The target is an ester cyclase from Mucilaginibacter.

Target sequence: MNNTNKDFIIRWFTEVWNNSNPAVMDEMLHPDVKVHGVGETFTGSHLFKDFYDDFRKVYSNLKFDIEKMISEGDEIAALVNVFGIHTATGKEVHFSGVTIAKIEDGVLTSGWNYFDFLGLSKQVGNLEPEQLRK

Starting antibody Fv, with heavy (HC) and light (LC) chains each numbered sequentially: VH: DVQLQESGPSLVKPSQTLSLTCSVTGDSISSHFWSWIRKFPGNRLEYMGYVAYNGKTYYNPSLKSRISITRDTSKNQYYLDLNSVTTEDTATYYCANDNRGYWGQGTLVTVSA VL: DIVLTQSPATLSVTPGNSVSLSCRASQSVGRALHWYQQKSHESPRLLIKYASQLMSGIPSRFSGSGSGTDFTLSINSVETEDFGMYFCQQHESLSTTFGGGTKLEIK

Predicted starting complex, target first:
């Protein structure tokens, strides 16, 4: 049902990112979740938890705003605006992207992330995208 | 298991540079974030900064003009240099991967004439 | 900067009794608050991440709660090994900061 997928992705950004509550990942992520587009593709919810902790060292005060959602079948795409502060420089940043999530039996099994990391790098004075990896 | 161990002098004179080494085993410093944290007499903790997997650094603004954190990935070590120390820099210094709960044992550095 | 205020500064307790330690943030940190224990001559030991996630190897008598600005560390049936300092740490804003600590001591 389209509303179920939308409720899932709203809860994901609200709790995990906007409330800094990664405990919900145990409920929301399949242990073998495949994650694309935040560096090299990896498999495993534990690796996403590592990425999450490391990302929060680089960017502080993160807020994710869902601009648009499109759901079909067991997949949902969300257009997302991200606001935060680059920790090392104190600069405010804003960038956008799309997350596509495959949700099976109430858990996320695959995620695809396509965000404007080049634009983000320019805002903080770096042109190399590896600063956005773990 | 990941282990961190601080090494360096226990006594430094005012106006000198405090230099410490953290030796890391069980994980590569080319992954994650590697921090320096100090505890003053009276139990106040201060986060000093980090060096990241890609060599980028963050420094606490209160120390920014005096602090340098560097690394040597071939030795799996990272370093703290704190310039122009005063007696107010007397503290126990820890290296840590604090996101993962790994801390060194700490080394007391006394700044005294 | 986000200031963390821990109370009480000292808490005297008889082993077997339960206690609660408070950490209050000057502005919201969501759930980005961690708890440490530090015994004499030891390094800090991470007990709880993100307000309530108990770290591996930490006894279940420890628990954490709270969100936003008010956080609590609870110890059910305090044991003699639990005496020492307890610190909270936030990592929501620019520089992670620590509270001033609560000393847990034998009554």
């Amino acid at each position: 049902m389209n509303n179920t997928n939308k409720d899932f992705i709203i809860r994901w950004f609200t709790e995990v990112w906007n409330n800094s509550n990664p405990a919900v990942m145990d409920e929301m992520l399949h242990p073998d979740v495949k994650v694309h587009g935040v560096g090299e593709t990896f498999t495993g919810s534990h690796l996403f938890k590592d990425f999450y902790d490391d990302f929060r060292k680089v960017y502080s005060n993160l807020k994710f705003d869902i601009e648009k959602m499109i759901s079909e079948g067991d997949e949902i795409a969300a257009l997302v605006n991200v606001f935060g502060i680059h920790t090392a420089t104190g600069k405010e940043v804003h960038f956008s992207g799309v997350t596509i999530a495959k949700i099976e039996d109430g858990v996320l099994t695959s995620g695809w992330n396509y965000f404007d990391f080049l634009g983000l790098s320019k805002q903080v004075g770096n042109l190399e995208p590896e600063q956005l990896r773990k | 298991d990941v282990q961190l161990q601080e090494s360096g002098p226990s006594l430094v004179k005012p106006s000198q540079t405090l230099s410490l080494t953290c030796s890391v085993t069980g994980d590569s410093i080319s992954s994650h974030f590697w921090s320096w944290i100090r505890k003053f007499p009276g139990n106040r903790l201060e986060y000093m900064g980090y060096v990241a997997y890609n060599g980028k650094t963050y420094y606490n603004p209160s120390l920014k003009s005096r602090i340098s954190i560097t690394r040597d990935t071939s030795k799996n070590q990272y370093y703290l240099d704190l310039n122009s120390v005063t007696t107010e820099d007397t503290a126990t210094y820890y290296c840590a991967n604090d996101n993962r709960g790994y801390w060194g044992q700490g080394t007391l550095v006394t700044v005294s004439a | 900067d986000i200031v963390l205020t821990q109370s009480p500064a000292t808490l005297s307790v008889t082993p077997g009794n339960s206690v609660s330690l408070s950490c209050r943030a000057s502005q919201s940190v969501g759930r980005a608050l961690h708890w440490y224990q530090q015994k004499s001559h030891e390094s800090p030991r991470l007990l709880i991440k993100y307000a309530s996630q108990l770290m591996s190897g930490i006894p279940s008598r420890f628990s954490g709660s709270g969100s936003g600005t008010d956080f609590t560390l609870s110890i059910n049936s305090v044991e003699t090994e639990d005496f020492g300092m307890y610190f909270c740490q936030q990592h929501e804003s620019l520089s992670t900061t620590f509270g001033g600590g609560t000393k847990l001591e034998i009554k």

Every structure and effect described here comes from computational prediction, and none was measured.

The first variant put serine in place of LC Arg31, leucine in place of LC Ala32 and glutamate in place of LC Gln53, and it outperformed the starting design in silico. The pose shifted. LC Ser31 kept arginine's hydrogen bond to target Asn21, moved its backbone pairing from Asn19 to Ser20, and added a bond to the Ala23 backbone. LC Leu32 rested against target Ser20, Pro22 and Arg56, where alanine had hardly reached. LC Glu53 traded contact with target Ala23 for a salt bridge to target Lys49, though near the like-charged Asp26. Better filling and charge pairing may both have helped, but no edit could be credited alone. This became the parent sequence.

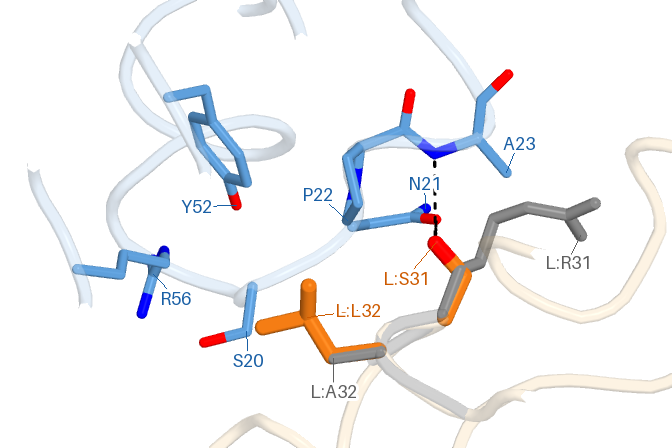
LC Ser31 and Leu32 near target Ser20, Asn21, Pro22 and Arg56, with the old binder laid onto the new pose, old side chains in gray, new ones in orange and target residues in blue. Here and below, any dashes link polar atoms that lie close in one sampled model; the text counts only contacts that most of the models share.

With tryptophan in place of HC Phe33 and glutamate in place of LC Gly30, the second variant scored far below the parent sequence. No reliable pose emerged. HC Phe33 had lain against target Asp54, Lys57 and Val58, while LC Gly30 had only grazed Asn19 and Ser20. The larger ring may not have fitted, or the loop may have needed glycine's flexibility.

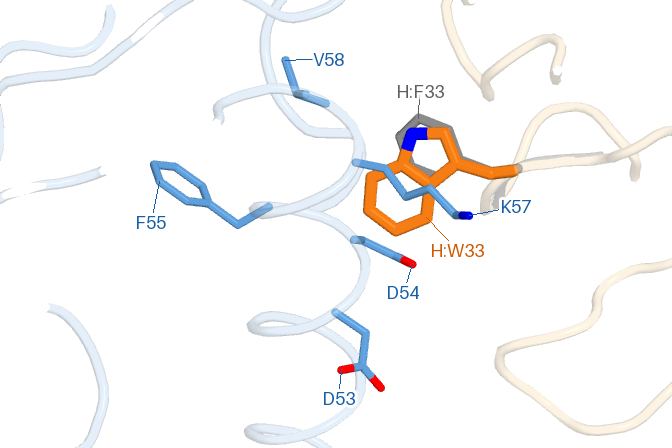
Tryptophan in place of HC Phe33, laid onto the parent pose by target Asp54, Lys57 and Val58.

Asparagine in place of LC Ser31, together with lysine in place of LC Leu32, was predicted to be strongly deleterious. The complex could not be modelled with confidence. Lysine would have brought a positive charge to where leucine touched target Pro22 and Arg56, a plausible source of repulsion, and asparagine may have disturbed serine's hydrogen bonds.

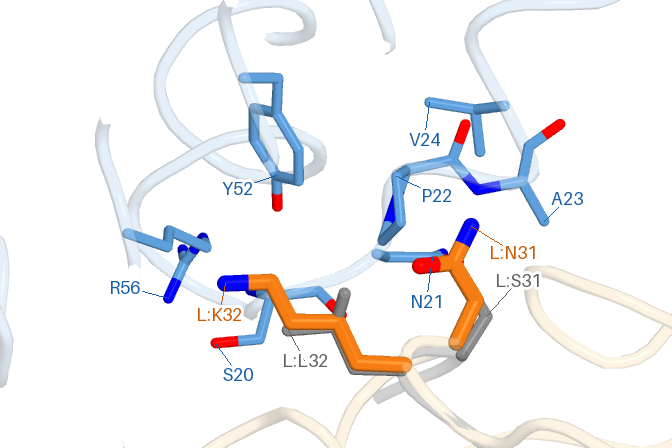
LC Asn31 and Lys32, laid onto the parent pose by target Ser20, Asn21, Pro22 and Arg56.

Glycine in place of HC His32 and asparagine in place of LC His91 came out ahead in the prediction. HC position 32 bonded to target Glu130 through its backbone both before and after, so that contact needed no side chain. LC His91 had no consistent partner, and asparagine only brushed target Lys57. Nearby, LC Tyr50 gained contact with target Ala23. These small changes did not clearly explain the gain. Both edits joined the parent sequence.

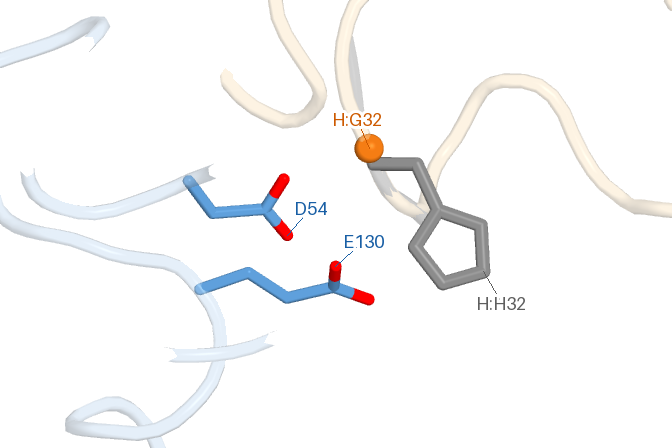
Glycine in place of HC His32, with target Asp54 and Glu130.

Isoleucine in place of LC Leu94 was predicted to improve binding. Leucine had touched target Thr87, and isoleucine kept that contact while also reaching Lys57. The two residues are equally large, so branching closer to the backbone probably gave a better fit, perhaps against the hydrocarbon stretch of the lysine. The edit was carried into the parent sequence.

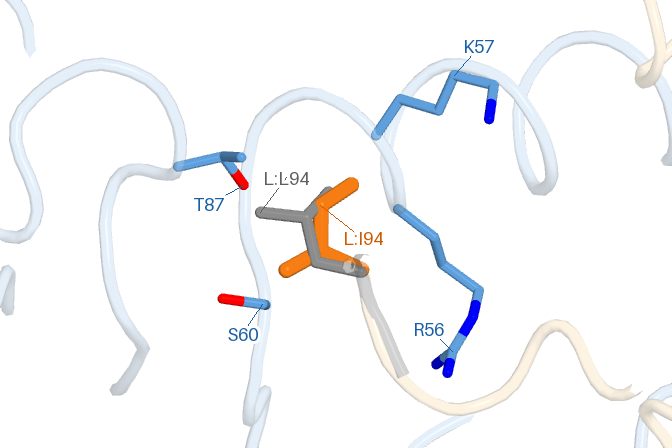
Isoleucine in place of LC Leu94, with target Arg56, Lys57, Ser60 and Thr87.

Lysine in place of HC Ser31 was predicted to be neutral. Serine had hydrogen-bonded to target Glu130, whereas lysine found no lasting partner despite its complementary charge. That bond therefore seemed to contribute little, as is common for exposed polar contacts that compete with water. The parent sequence kept serine.

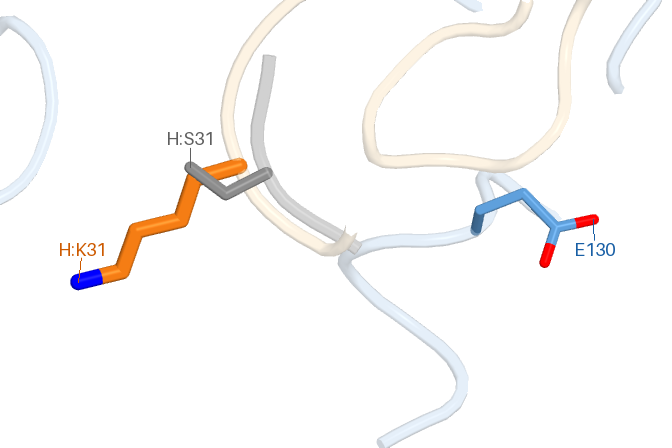
Lysine in place of HC Ser31, with target Glu130.

The seventh variant carried arginine in place of HC Lys56 and tyrosine in place of LC Val29, and it underperformed by a wide margin in silico. Arginine left lysine's contact with target Leu127 to lie against His86 and bond to the Val124 backbone. Tyrosine, like valine, scarcely met the target. Elsewhere, HC Tyr53 lost its hold on target Glu130, and LC Glu92 no longer packed against Ser20. Position 29 usually points inward to support this LC loop, so a bulky ring may have distorted it, though arginine could also have been responsible.

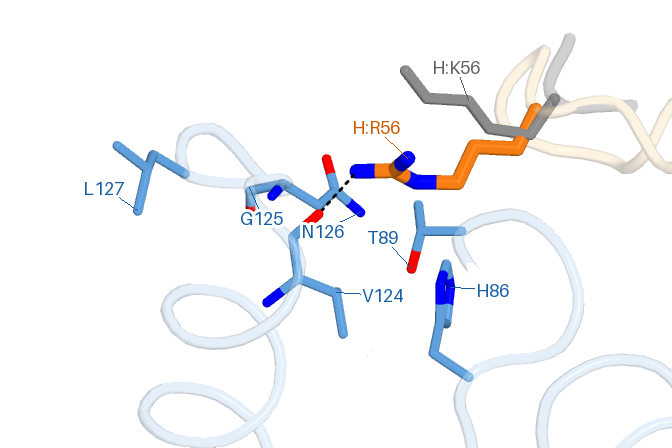
Arginine in place of HC Lys56, with target His86, Val124 and Leu127.

Histidine in place of HC Tyr53 and glutamine in place of HC Asp98 came out far behind in the prediction. The variant had no trustworthy pose. HC Tyr53 had bonded to the backbone of target Glu128 and Glu130 and lain against Pro129, Glu130 and Arg133. HC Asp98 had formed a salt bridge with target Lys57, which uncharged glutamine could not reproduce. Either edit might have caused the drop.

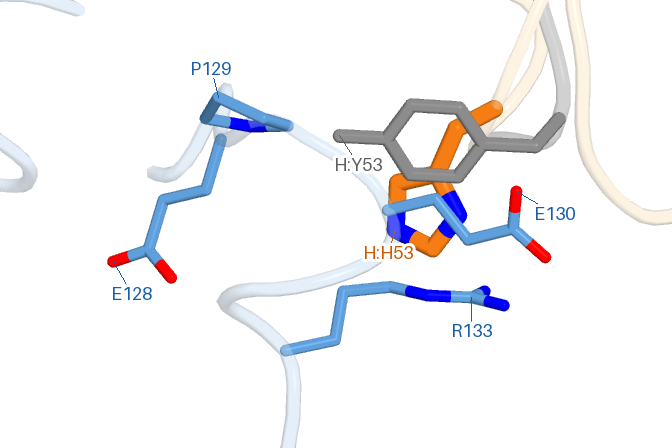
Histidine in place of HC Tyr53, laid onto the parent pose by target Glu128, Pro129, Glu130 and Arg133.

Leucine in place of LC Ser31 was predicted to impair binding severely. It preserved the backbone pairing with target Ser20 and still touched Asn21, but the hydrogen bonds to Asn21 and the Ala23 backbone disappeared. LC Tyr50 also lost contact with target Lys49, and LC Glu92 lost contacts with Ser20 and Arg56. Both serine and the original arginine had bonded to Asn21, which suggested that this spot needed a hydrogen-bonding side chain.

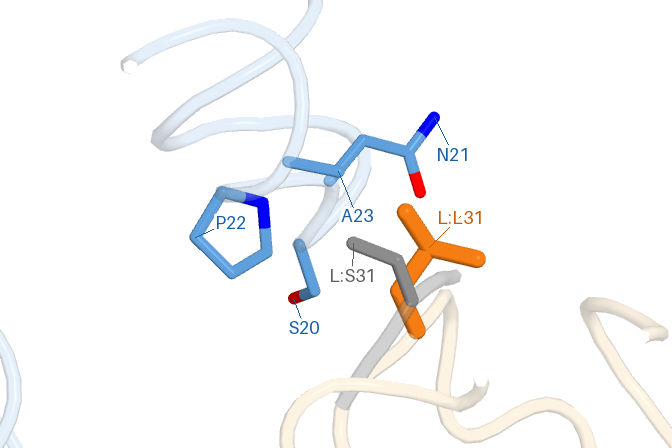
Leucine in place of LC Ser31, with target Ser20, Asn21, Pro22 and Ala23.

Asparagine in place of HC Ser31, combined with leucine in place of LC Lys49, scored far below the parent sequence. Its placement on the target was uncertain. LC Lys49, a framework residue, had formed a salt bridge with target Asp53. Since HC position 31 had already given up its Glu130 bond at no evident cost, removing the charged partner of Asp53 was the likelier cause, although that edit was not tested alone.

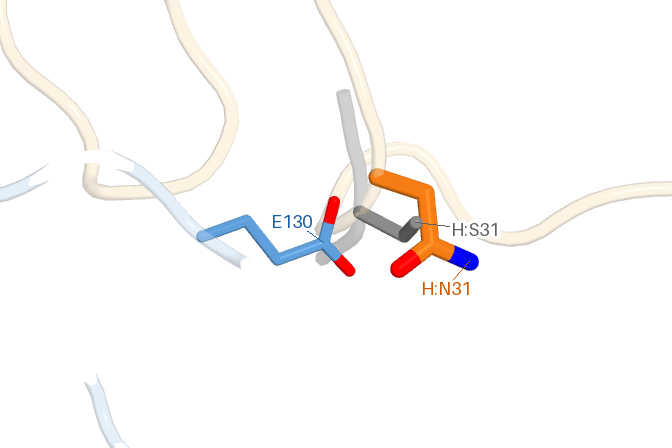
Asparagine in place of HC Ser31, laid onto the parent pose by target Glu130.

The eleventh variant had histidine in place of HC Lys56, leucine in place of HC Tyr58 and glutamate in place of HC Asp98, and it underperformed in silico. Histidine touched target Ala88 instead of Leu127, and leucine hardly reached Thr87, where tyrosine had rested. Glutamate retained the salt bridge to target Lys57. LC Ile94 gained contact with target Ser60, but HC Tyr53 let go of Glu130 and HC Asn99 lost its bond to the Asp53 backbone. Preserving the charge pair was not enough, perhaps because altered side-chain lengths unsettled neighbouring contacts.

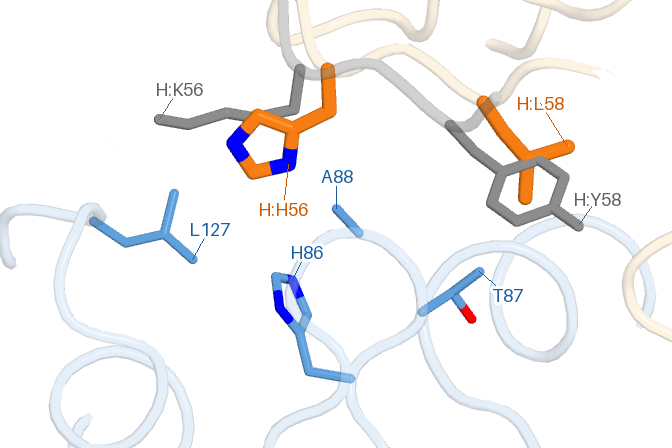
HC His56 and Leu58, with target His86, Thr87, Ala88 and Leu127.

Threonine in place of HC Tyr50 was predicted to be deleterious. Tyrosine had lain along target Lys57 and bonded to its backbone, while the much shorter threonine made no stable contact. The salt bridge from HC Asp98 to Lys57 also vanished, as did the contacts of HC Tyr53 with Glu130. New bonds from LC Asn91 to target Arg56 and Lys57 did not compensate. The ring may have helped hold Lys57 in position for its salt bridge.

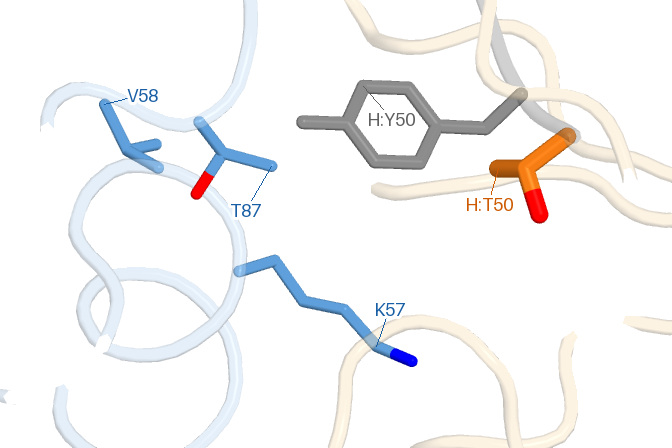
Threonine in place of HC Tyr50, with target Lys57, Val58 and Thr87.

Phenylalanine in place of HC Tyr53 came out level with the parent sequence in the prediction. Without the hydroxyl, the bonds to the backbone of target Glu128 and Glu130 were gone, and the ring settled against Glu130 and Gln131. Aromatic packing appeared to be sufficient here. Tyrosine was retained.

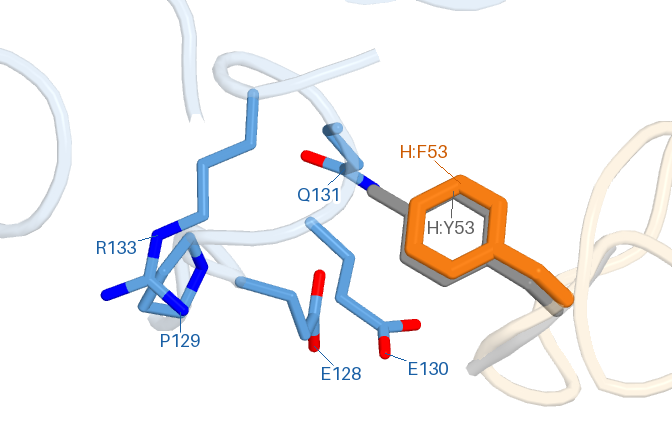
Phenylalanine in place of HC Tyr53, with target Glu128, Pro129, Glu130, Gln131 and Arg133.

Alanine in place of HC Tyr53, isoleucine in place of HC Arg100 and phenylalanine in place of LC Tyr50 were together predicted to impair binding greatly. No convincing complex was obtained. Besides removing the HC ring, the edits took away arginine's salt bridges to target Asp50 and Asp54 and the LC hydroxyl suited to bonding with target Asp53. Leaving this acidic patch short of partners could have been costly, but the effects could not be separated.

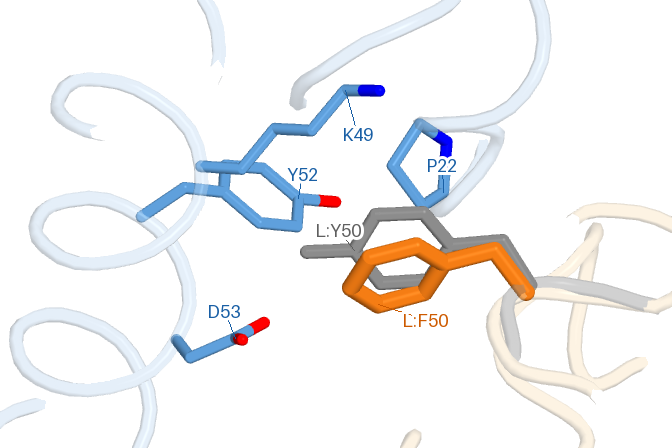
Phenylalanine in place of LC Tyr50, laid onto the parent pose by target Pro22, Lys49, Tyr52 and Asp53.

A variant with valine in place of HC Tyr53, asparagine in place of HC Arg100 and histidine in place of LC Gly30 scored far below the parent sequence. Its pose was also unresolved. Valine offered little surface to the target segment around Glu130, asparagine lacked the charge to pair with Asp50 and Asp54, and histidine added bulk near Asn19 and Ser20. Each of these positions had featured in an earlier steep drop, always alongside other edits, so the cause stayed open.

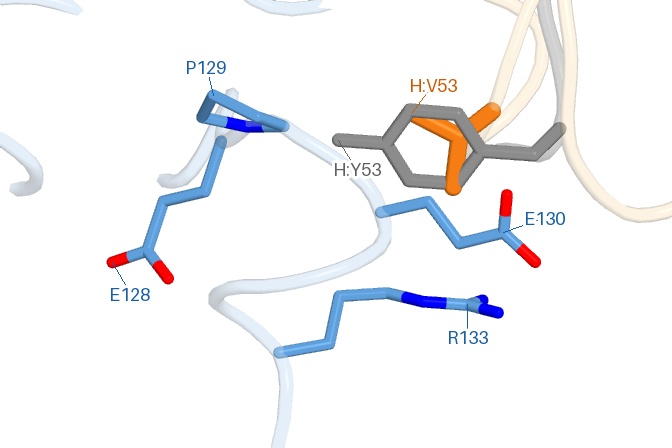
Valine in place of HC Tyr53, laid onto the parent pose by target Glu128, Pro129, Glu130 and Arg133.

Tryptophan in place of LC Tyr50 came out behind in the prediction. It kept tyrosine's contacts with target Pro22 and Lys49 and a hydrogen bond to Asp53, while spreading onto Met25 and Tyr52. The contacts did not explain the loss, although the larger ring may have been strained. Touching more of the target did not guarantee a better design.

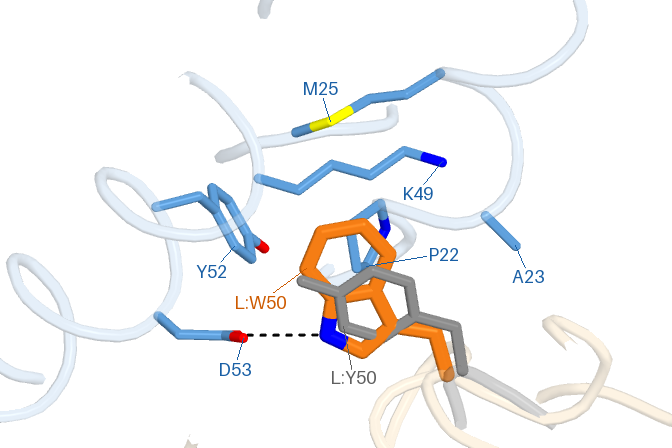
Tryptophan in place of LC Tyr50, with target Pro22, Met25, Lys49, Tyr52 and Asp53.

The best design overall was the fifth variant, which carried HC Gly32 and LC Ser31, Leu32, Glu53, Asn91 and Ile94. It far outperformed the starting design in silico, with a confidently modelled interface.

Final sequence: VH: DVQLQESGPSLVKPSQTLSLTCSVTGDSISSGFWSWIRKFPGNRLEYMGYVAYNGKTYYNPSLKSRISITRDTSKNQYYLDLNSVTTEDTATYYCANDNRGYWGQGTLVTVSA VL: DIVLTQSPATLSVTPGNSVSLSCRASQSVGSLLHWYQQKSHESPRLLIKYASELMSGIPSRFSGSGSGTDFTLSINSVETEDFGMYFCQQNESISTTFGGGTKLEIK

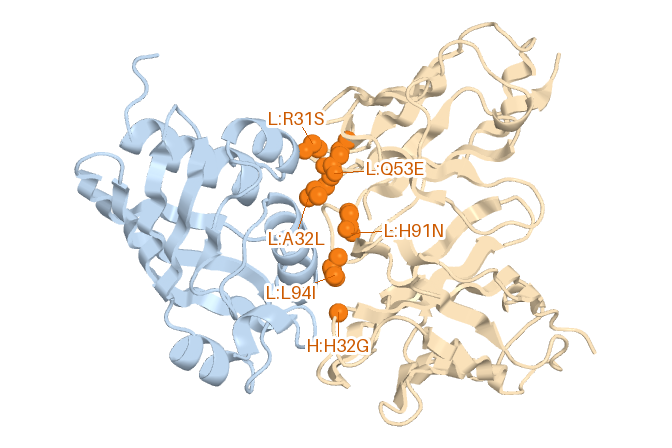
The whole final complex, with the target in pale blue, the binder in pale orange and side chains that differ from the start as orange spheres.

The predictions favored a binder that surrounded target Lys57 with a tyrosine at HC 50, an isoleucine at LC 94, a phenylalanine at HC 33 and a negative charge at HC 98. Single edits supported the first two choices. The best design also met the target's acidic helix with positive charges, HC Arg100 for Asp50 and Asp54 and LC Lys49 for Asp53, though these were only ever changed in combination.

Along target Ser20 to Ala23, the predictions favored a small hydrogen-bonding residue at LC 31 and tyrosine at LC 50, accompanied by leucine at LC 32 and glutamate at LC 53 facing target Lys49. Near target Glu130, either tyrosine or phenylalanine served at HC 53, HC 31 tolerated lysine, and HC 32 needed only its backbone.

The clearest things to avoid, on these predictions, were a hydrophobic leucine at LC 31, a short side chain at HC 50 and a larger ring at LC 50. Removing interface charges, adding bulk at LC 29, LC 30 or HC 33, and placing lysine at LC 32 were also disfavored, with less certainty because those edits never came alone.